Side-chain replacements in a minibinder against a MarR family regulator

How can a small protein grip a surface where positive charges sit beside greasy side chains and polar groups? That is the problem posed by this largely helical site on a DNA-binding MarR family transcriptional regulator from Rhodospirillales.

Target sequence: MACDPSPEPRFIDGYLPYLLARASHAVSSEFHARLKAQGIGVVEWRVLASLSGSSGEAVGTLAAACLMQQPTMTKLIGRMALEGLVERHAEPGDRRIVRVGLTPRGAAIAAELTEAARAHEAELTAAMPDDQAGTMRALLRGLIDRSGA

Starting 93-residue minibinder: QFDFNKPPANYTENDILDLQIALEEEGFPELAAAVDPENAESPEEYQRKIKEAGERAVPRPLSPELAIVVREMVAAAPSIYRRYKSGELRNSQ

Co-folded model of the target and the binder:
Amino acid sequence: MACDPSPEPRFIDGYLPYLLARASHAVSSEFHARLKAQGIGVVEWRVLASLSGSSGEAVGTLAAACLMQQPTMTKLIGRMALEGLVERHAEPGDRRIVRVGLTPRGAAIAAELTEAARAHEAELTAAMPDDQAGTMRALLRGLIDRSGA
Amino acid sequence: QFDFNKPPANYTENDILDLQIALEEEGFPELAAAVDPENAESPEEYQRKIKEAGERAVPRPLSPELAIVVREMVAAAPSIYRRYKSGELRNSQ
Repeated sequence: MACDPSPEPRFIDGYLPYLLARASHAVSSEFHARLKAQGIGVVEWRVLASLSGSSGEAVGTLAAACLMQQPTMTKLIGRMALEGLVERHAEPGDRRIVRVGLTPRGAAIAAELTEAARAHEAELTAAMPDDQAGTMRALLRGLIDRSGA
Repeated sequence: QFDFNKPPANYTENDILDLQIALEEEGFPELAAAVDPENAESPEEYQRKIKEAGERAVPRPLSPELAIVVREMVAAAPSIYRRYKSGELRNSQ
């Protein structure tokens, strides 16, 4: 938020982690407002999206996918189960393994939100020349894979 | 979503969880762990851990809103912990 841009660019203005954080905030804020209007948190949305089309996921896998620590994810899954959005199941043959899946109500909400997310992304990418969205996805996935996230 | 206007005397387990989520999203996982009373063995330890984790939030300062919450939680920590141990912190259902 500089008042007067310098002729020489500052290091922070081109620092990739900073740009990624700012870009994510800038492009996602409209969709996050939709989540807020429906009483759904961003991390709750990530859980619903991660479980869409899945037969069940371990809590540790969800924590990694949602960028949360596992103890926090365990508590969030418990809350979402009480809200009727997800359910926990013991793995057949090893009841110490707990998997998380969507309930029918959770799946319906996830589908509705996914349709809204697709529409939001389509508007965002319609302004991009050529196949920049595809190139960007590939670069971002490369960064994610390199970090081991 | 965490309610920044709620006084800590009124926190429930869901308020603590929302705060933990917010802290982790802001890059403060040590503080997020500290605000969970499950990770402490006494009201004094709970208070100390929150205070120390808040002071160690070094890569960047806490937001003004979170800084206020941390200060208020330190002051209220023994009461929050007592409610945790008694089951009064549980969410009503």

The structures and binding effects described here, however plausible, are computed rather than measured. Each mutant is built from and compared with the parent, the best design so far. Replaced residues always belong to the binder.

1. Is Asp18 to Lys with Glu24 to Ser an upgrade or a downgrade for binding? A large predicted downgrade. In the parent's first helix, Asp18 forms a salt bridge with target Arg79, while Glu24 lies against target Met68, Gln69 and Thr72, hydrogen bonding to Thr72 and the Gln69 backbone. The mutant has no reliable docked position; lysine probably repels the arginine, and serine may fall short.

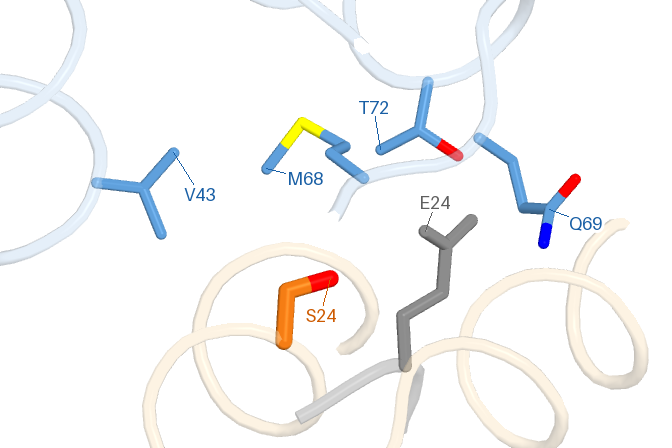
Glu24 to Ser beside target Val43, Met68, Gln69 and Thr72, with the old side chain gray, the new orange and target residues blue. These views use one predicted model apiece and draw its polar contacts as dashes; a bond that most other predictions lack is treated as absent in the text.

2. Does Asp18 to Glu with Glu24 to Arg enhance binding? No, predicted binding falls sharply, and the binder cannot be placed with confidence. Position 18 stays acidic, so suspicion falls on the bulky, positive arginine displacing Glu24's hydrogen bonds.

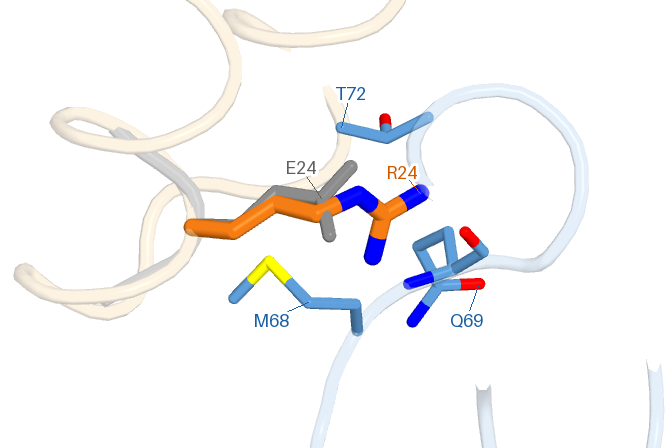
Glu24 to Arg, overlaid on the parent's pose, near target Met68, Gln69 and Thr72.

3. A quick check on Gln20 to Met: gain, loss, or wash? A predicted gain. Gln20, in the first helix, only grazes target Thr72 and Lys75, whereas methionine nestles against both, plausibly covering their nonpolar carbons. Met20 joins the parent.

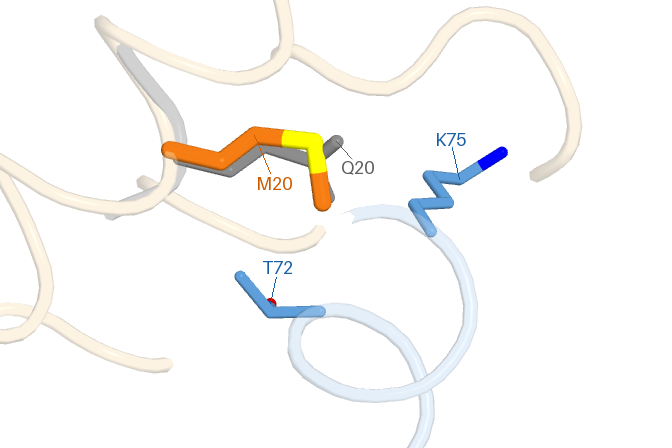
Gln20 to Met beside target Thr72 and Lys75.

4. Is Leu17 to Phe with Glu38 to Ala an upgrade or a downgrade? A steep downgrade in modelled binding. First-helix Leu17 fits against target Lys75, Leu76 and Arg79, and loop residue Glu38 pairs with that lysine. No dependable complex emerges, perhaps because the ring crowds the site, the salt bridge is gone, or both.

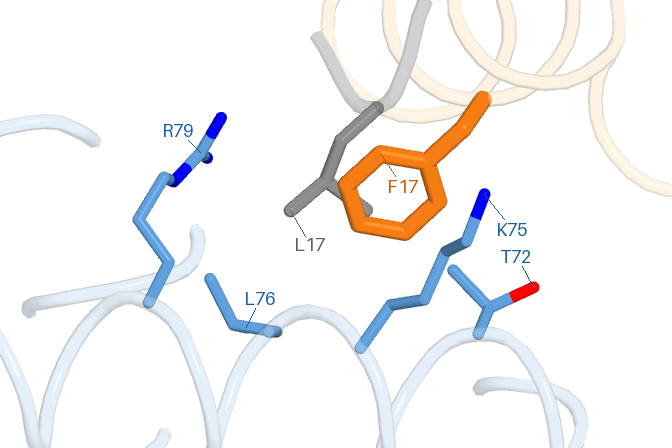
Leu17 to Phe among target Thr72, Lys75, Leu76 and Arg79.

5. Does Glu24 to Asp with Glu25 to Asp enhance binding? No, it greatly reduces predicted binding. Asp24 keeps both hydrogen bonds but stops packing against target Thr72. Position 25 keeps its salt bridge to target Arg46 but shifts from target Val43 to Met68, which binder Ile21 no longer touches. Charge without reach seems insufficient.

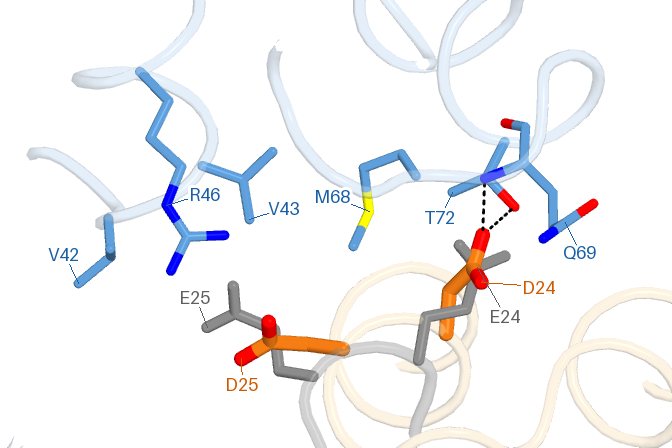
Glu24 to Asp and Glu25 to Asp with target Val42, Val43, Arg46, Met68, Gln69 and Thr72.

6. Asn14 to Asp: gain, loss, or wash? A predicted wash. Asn14, in the first helix, scarcely meets target Arg79; aspartate adds a salt bridge and a hydrogen bond from its own backbone. The cost of shedding water may offset these, and the parent keeps Asn14.

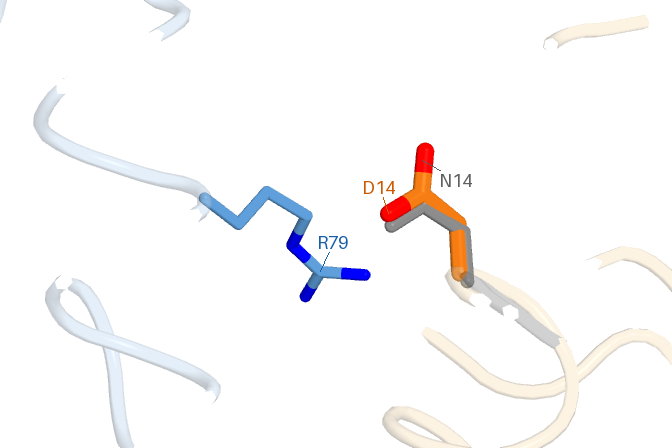
Asn14 to Asp beside target Arg79.

7. Is Glu45 to Asp an upgrade or a downgrade? Neither; the prediction is a sideways move. Neither acid makes lasting contact with the target from this third-helix position, so Glu45 stays.

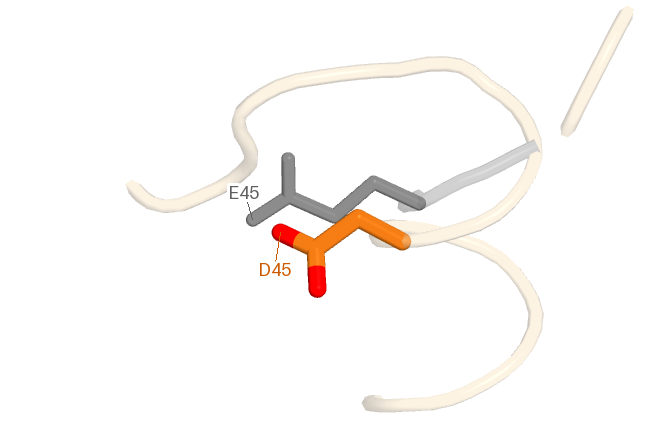
Glu45 to Asp, with no target residue near enough to draw.

8. Does Asn14 to Ser with Glu24 to Asp enhance binding? No, it reduces computed binding. Ser14 gains hydrogen bonds to target Arg79, but Asp24 again gives up packing against target Thr72, and binder Ile21 loses target Met68. The recurring pattern points toward the shortened acid.

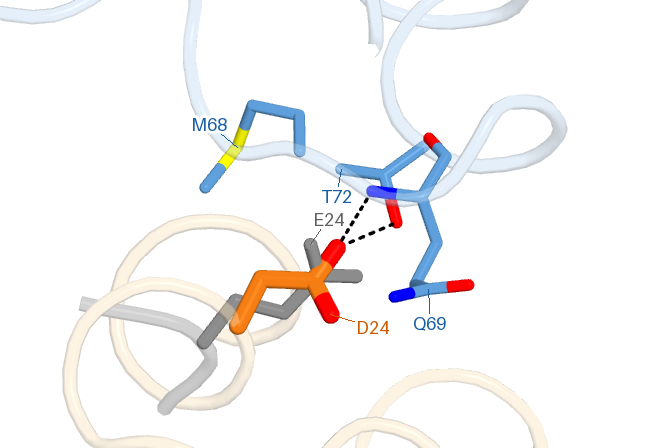
Glu24 to Asp beside target Met68, Gln69 and Thr72.

9. Asp18 to Ala with Glu24 to Ser: gain, loss, or wash? A heavy predicted loss, with no trustworthy binding arrangement. Alanine cannot pair with target Arg79, and serine probably cannot span Glu24's contacts. Removing these two acids appears damaging even without a charge reversal.

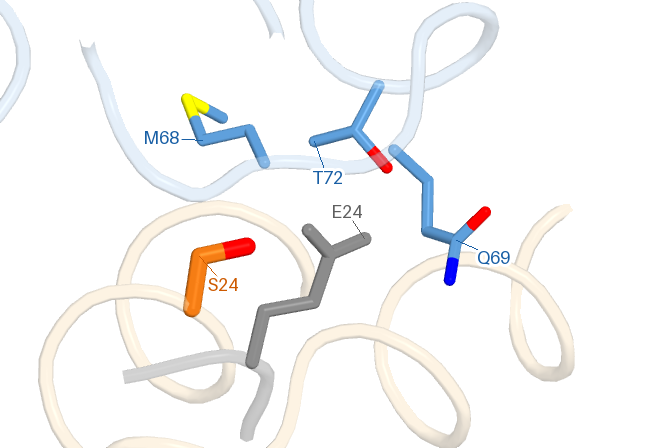
Glu24 to Ser beside target Met68, Gln69 and Thr72.

10. Is Asn14 to Asp with Glu26 to Gln an upgrade or a downgrade? Neither; modelled binding is about the same. Asp14 turns a faint touch on target Arg79 into packing, a salt bridge and a backbone hydrogen bond, to no evident benefit. First-helix position 26 has no stable target contact either way, and neither replacement is kept.

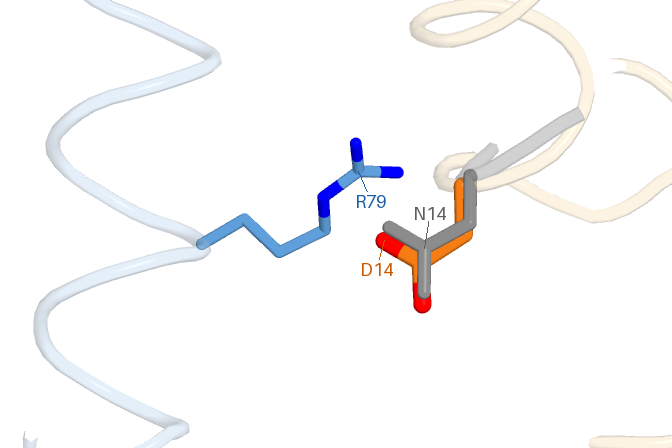
Asn14 to Asp next to target Arg79.

11. Does Asn14 to Lys with Glu24 to Asn enhance binding? No, predicted binding is far weaker, and the docking is uncertain. Lysine brings positive charge near target Arg79, while the shorter, neutral asparagine may not reproduce Glu24's hold on target Gln69 and Thr72.

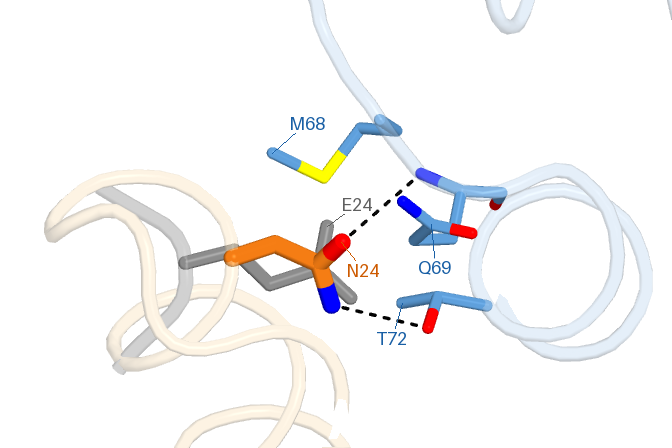
Glu24 to Asn beside target Met68, Gln69 and Thr72.

12. A quick check on Asp36 to Gln with Arg48 to Asn: gain, loss, or wash? A computed wash. Loop position 36 trades its salt bridge with target Lys75 for packing, and binder Asn14 settles against target Arg79, which may compensate. Third-helix position 48 makes no steady target contact before or after. The parent stands.

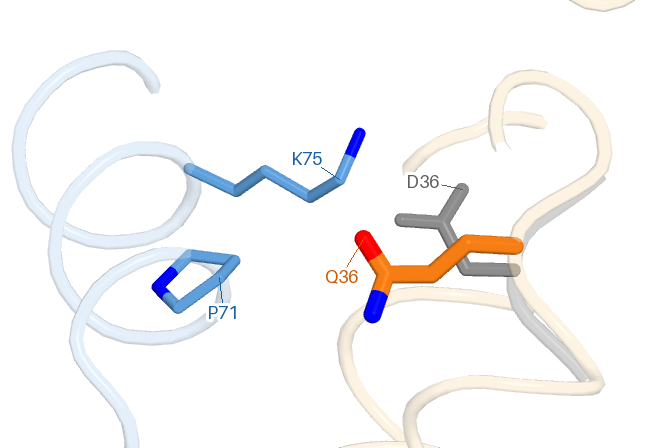
Asp36 to Gln near target Pro71 and Lys75.

13. Is Glu24 to Leu with Glu25 to Lys an upgrade or a downgrade? A severe predicted downgrade, without a credible bound structure. Leucine's side chain cannot make Glu24's hydrogen bonds, and lysine would probably repel target Arg46, Glu25's salt-bridge partner.

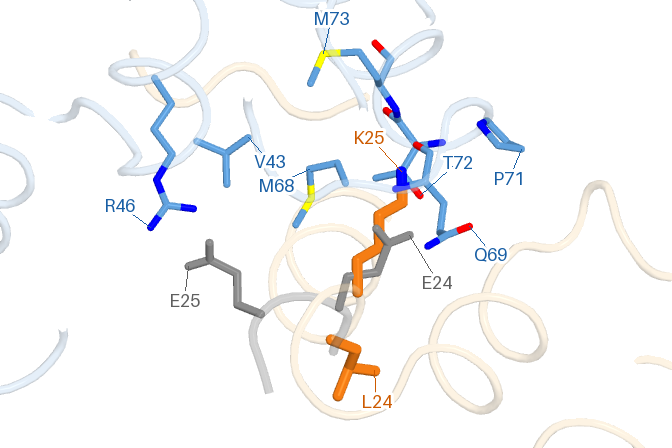
Glu24 to Leu and Glu25 to Lys, overlaid on the parent's pose, with target Val43, Arg46, Met68, Gln69, Pro71, Thr72 and Met73.

14. Does Pro29 to Ile with Asp36 to Glu enhance binding? No, expected binding drops steeply, and placement becomes unreliable. In the parent, second-helix Pro29 rests on target Gln69 and Asp36 pairs with target Lys75. Since position 36 accepts glutamine in mutant 12, losing proline's compact, rigid ring is the likelier cause, though it is not tested alone.

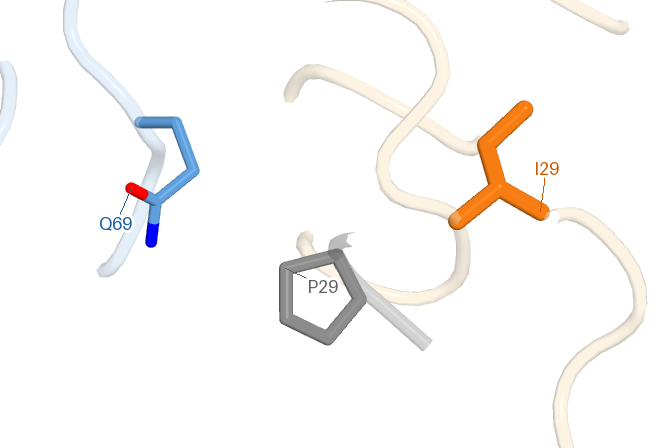
Pro29 to Ile, overlaid on the parent's pose, beside target Gln69.

15. Pro61 to Gly with Val70 to Ala: gain, loss, or wash? A large predicted gain. Neither loop position 61 nor fourth-helix position 70 steadily touches the target before or after, so contacts do not explain it. An effect on the binder's own fold is possible, from either replacement or both. Both enter the parent.

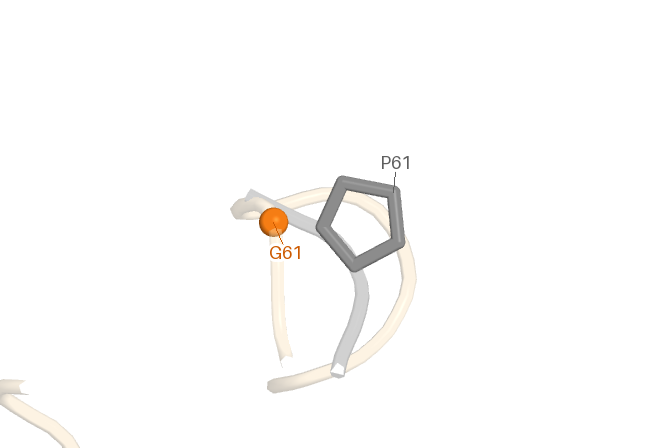
Pro61 to Gly, with no target residue near enough to draw.

16. Is Leu17 to His with Glu24 to Ala an upgrade or a downgrade? A major downgrade in predicted binding, leaving no well-defined complex. Polar histidine may fit poorly where leucine meets target Lys75, Leu76 and Arg79, and alanine lacks Glu24's hydrogen-bonding group.

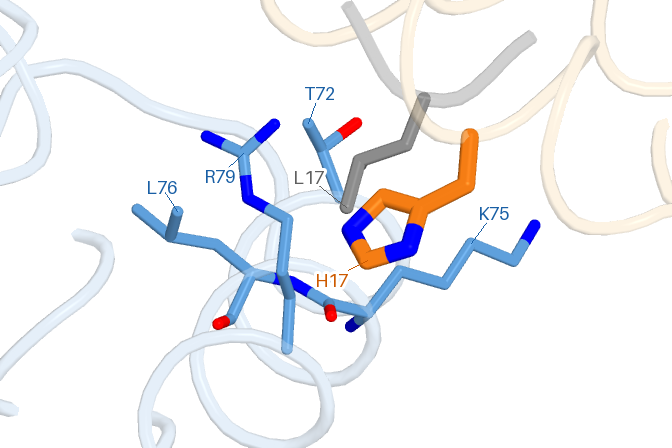
Leu17 to His among target Thr72, Lys75, Leu76 and Arg79.

17. Does Asp18 to Tyr enhance binding? No, it reduces modelled binding. The salt bridge to target Arg79 gives way to packing and a hydrogen bond with target Glu44. Binder Asn14 now leans on that arginine, but binder Glu24 loses target Met68. The new contacts apparently do not repay the old.

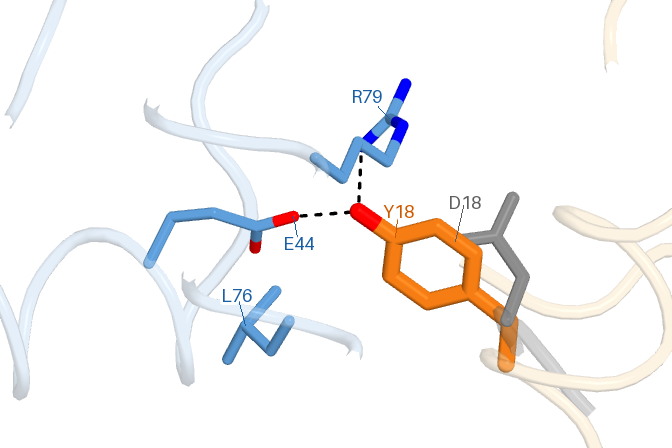
Asp18 to Tyr with target Glu44, Leu76 and Arg79.

18. Asn14 to Ser: gain, loss, or wash? A predicted wash, so Asn14 stays. Serine hydrogen bonds through backbone and side chain to target Arg79, which asparagine only brushes. Its neutrality here suggests that Asp24 causes the decline in mutant 8.

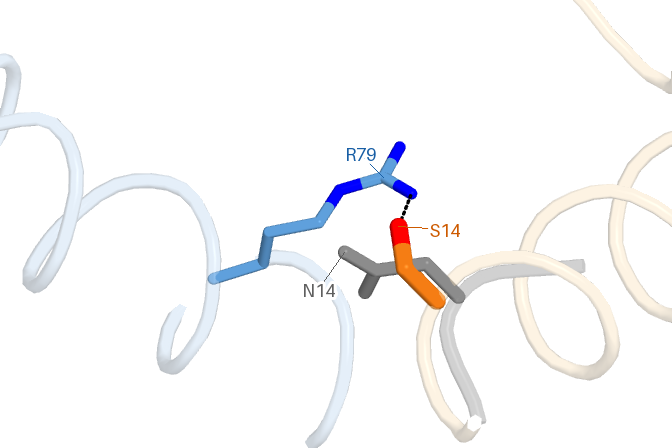
Asn14 to Ser beside target Arg79.

The best design overall carries Gln20 to Met, Pro61 to Gly and Val70 to Ala. Its interface is confidently modelled, and its predicted binding is far better than that of the start.

Final sequence: QFDFNKPPANYTENDILDLMIALEEEGFPELAAAVDPENAESPEEYQRKIKEAGERAVPRGLSPELAIVAREMVAAAPSIYRRYKSGELRNSQ

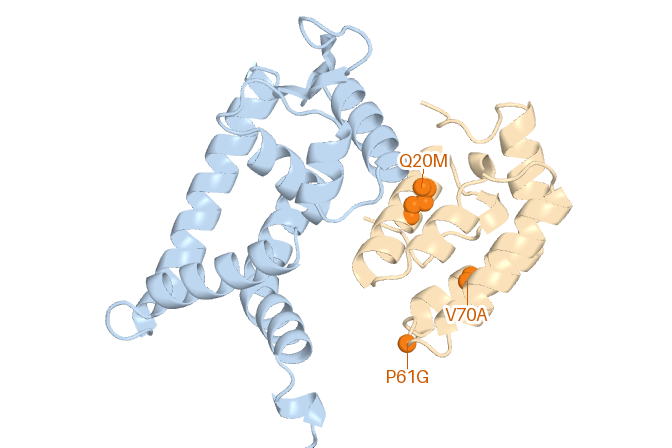
The whole final complex, with the target pale blue, the binder pale orange and side chains that differ from the start as orange spheres.

What does this target want from a binder? The predictions favor a first helix that combines nonpolar packing with well-placed acids. Binder Leu17, Met20 and Ile21 together cover target Val43, Met68, Thr72, Lys75, Leu76 and Arg79, while binder Asp18 and Glu25 pair with target Arg79 and Arg46, respectively. Binder position 24 appears to need glutamate's length and hydrogen bonds: every mutant replacing it fares worse, although each carries a second replacement. Beyond that helix, binder Pro29 meets target Gln69, and binder Asp36 and Glu38 pair with target Lys75, though the charge at 36 seems dispensable.

The predictions also favor Gly61 and Ala70 together in the binder, for reasons the interface does not reveal, and give no reward for extra polar bonds from position 14. They argue against tyrosine at binder position 18 and, on the evidence of paired replacements only, against rings at 17, shortened acids at 24 and 25, loss of Pro29, and positive charges facing the target's arginines.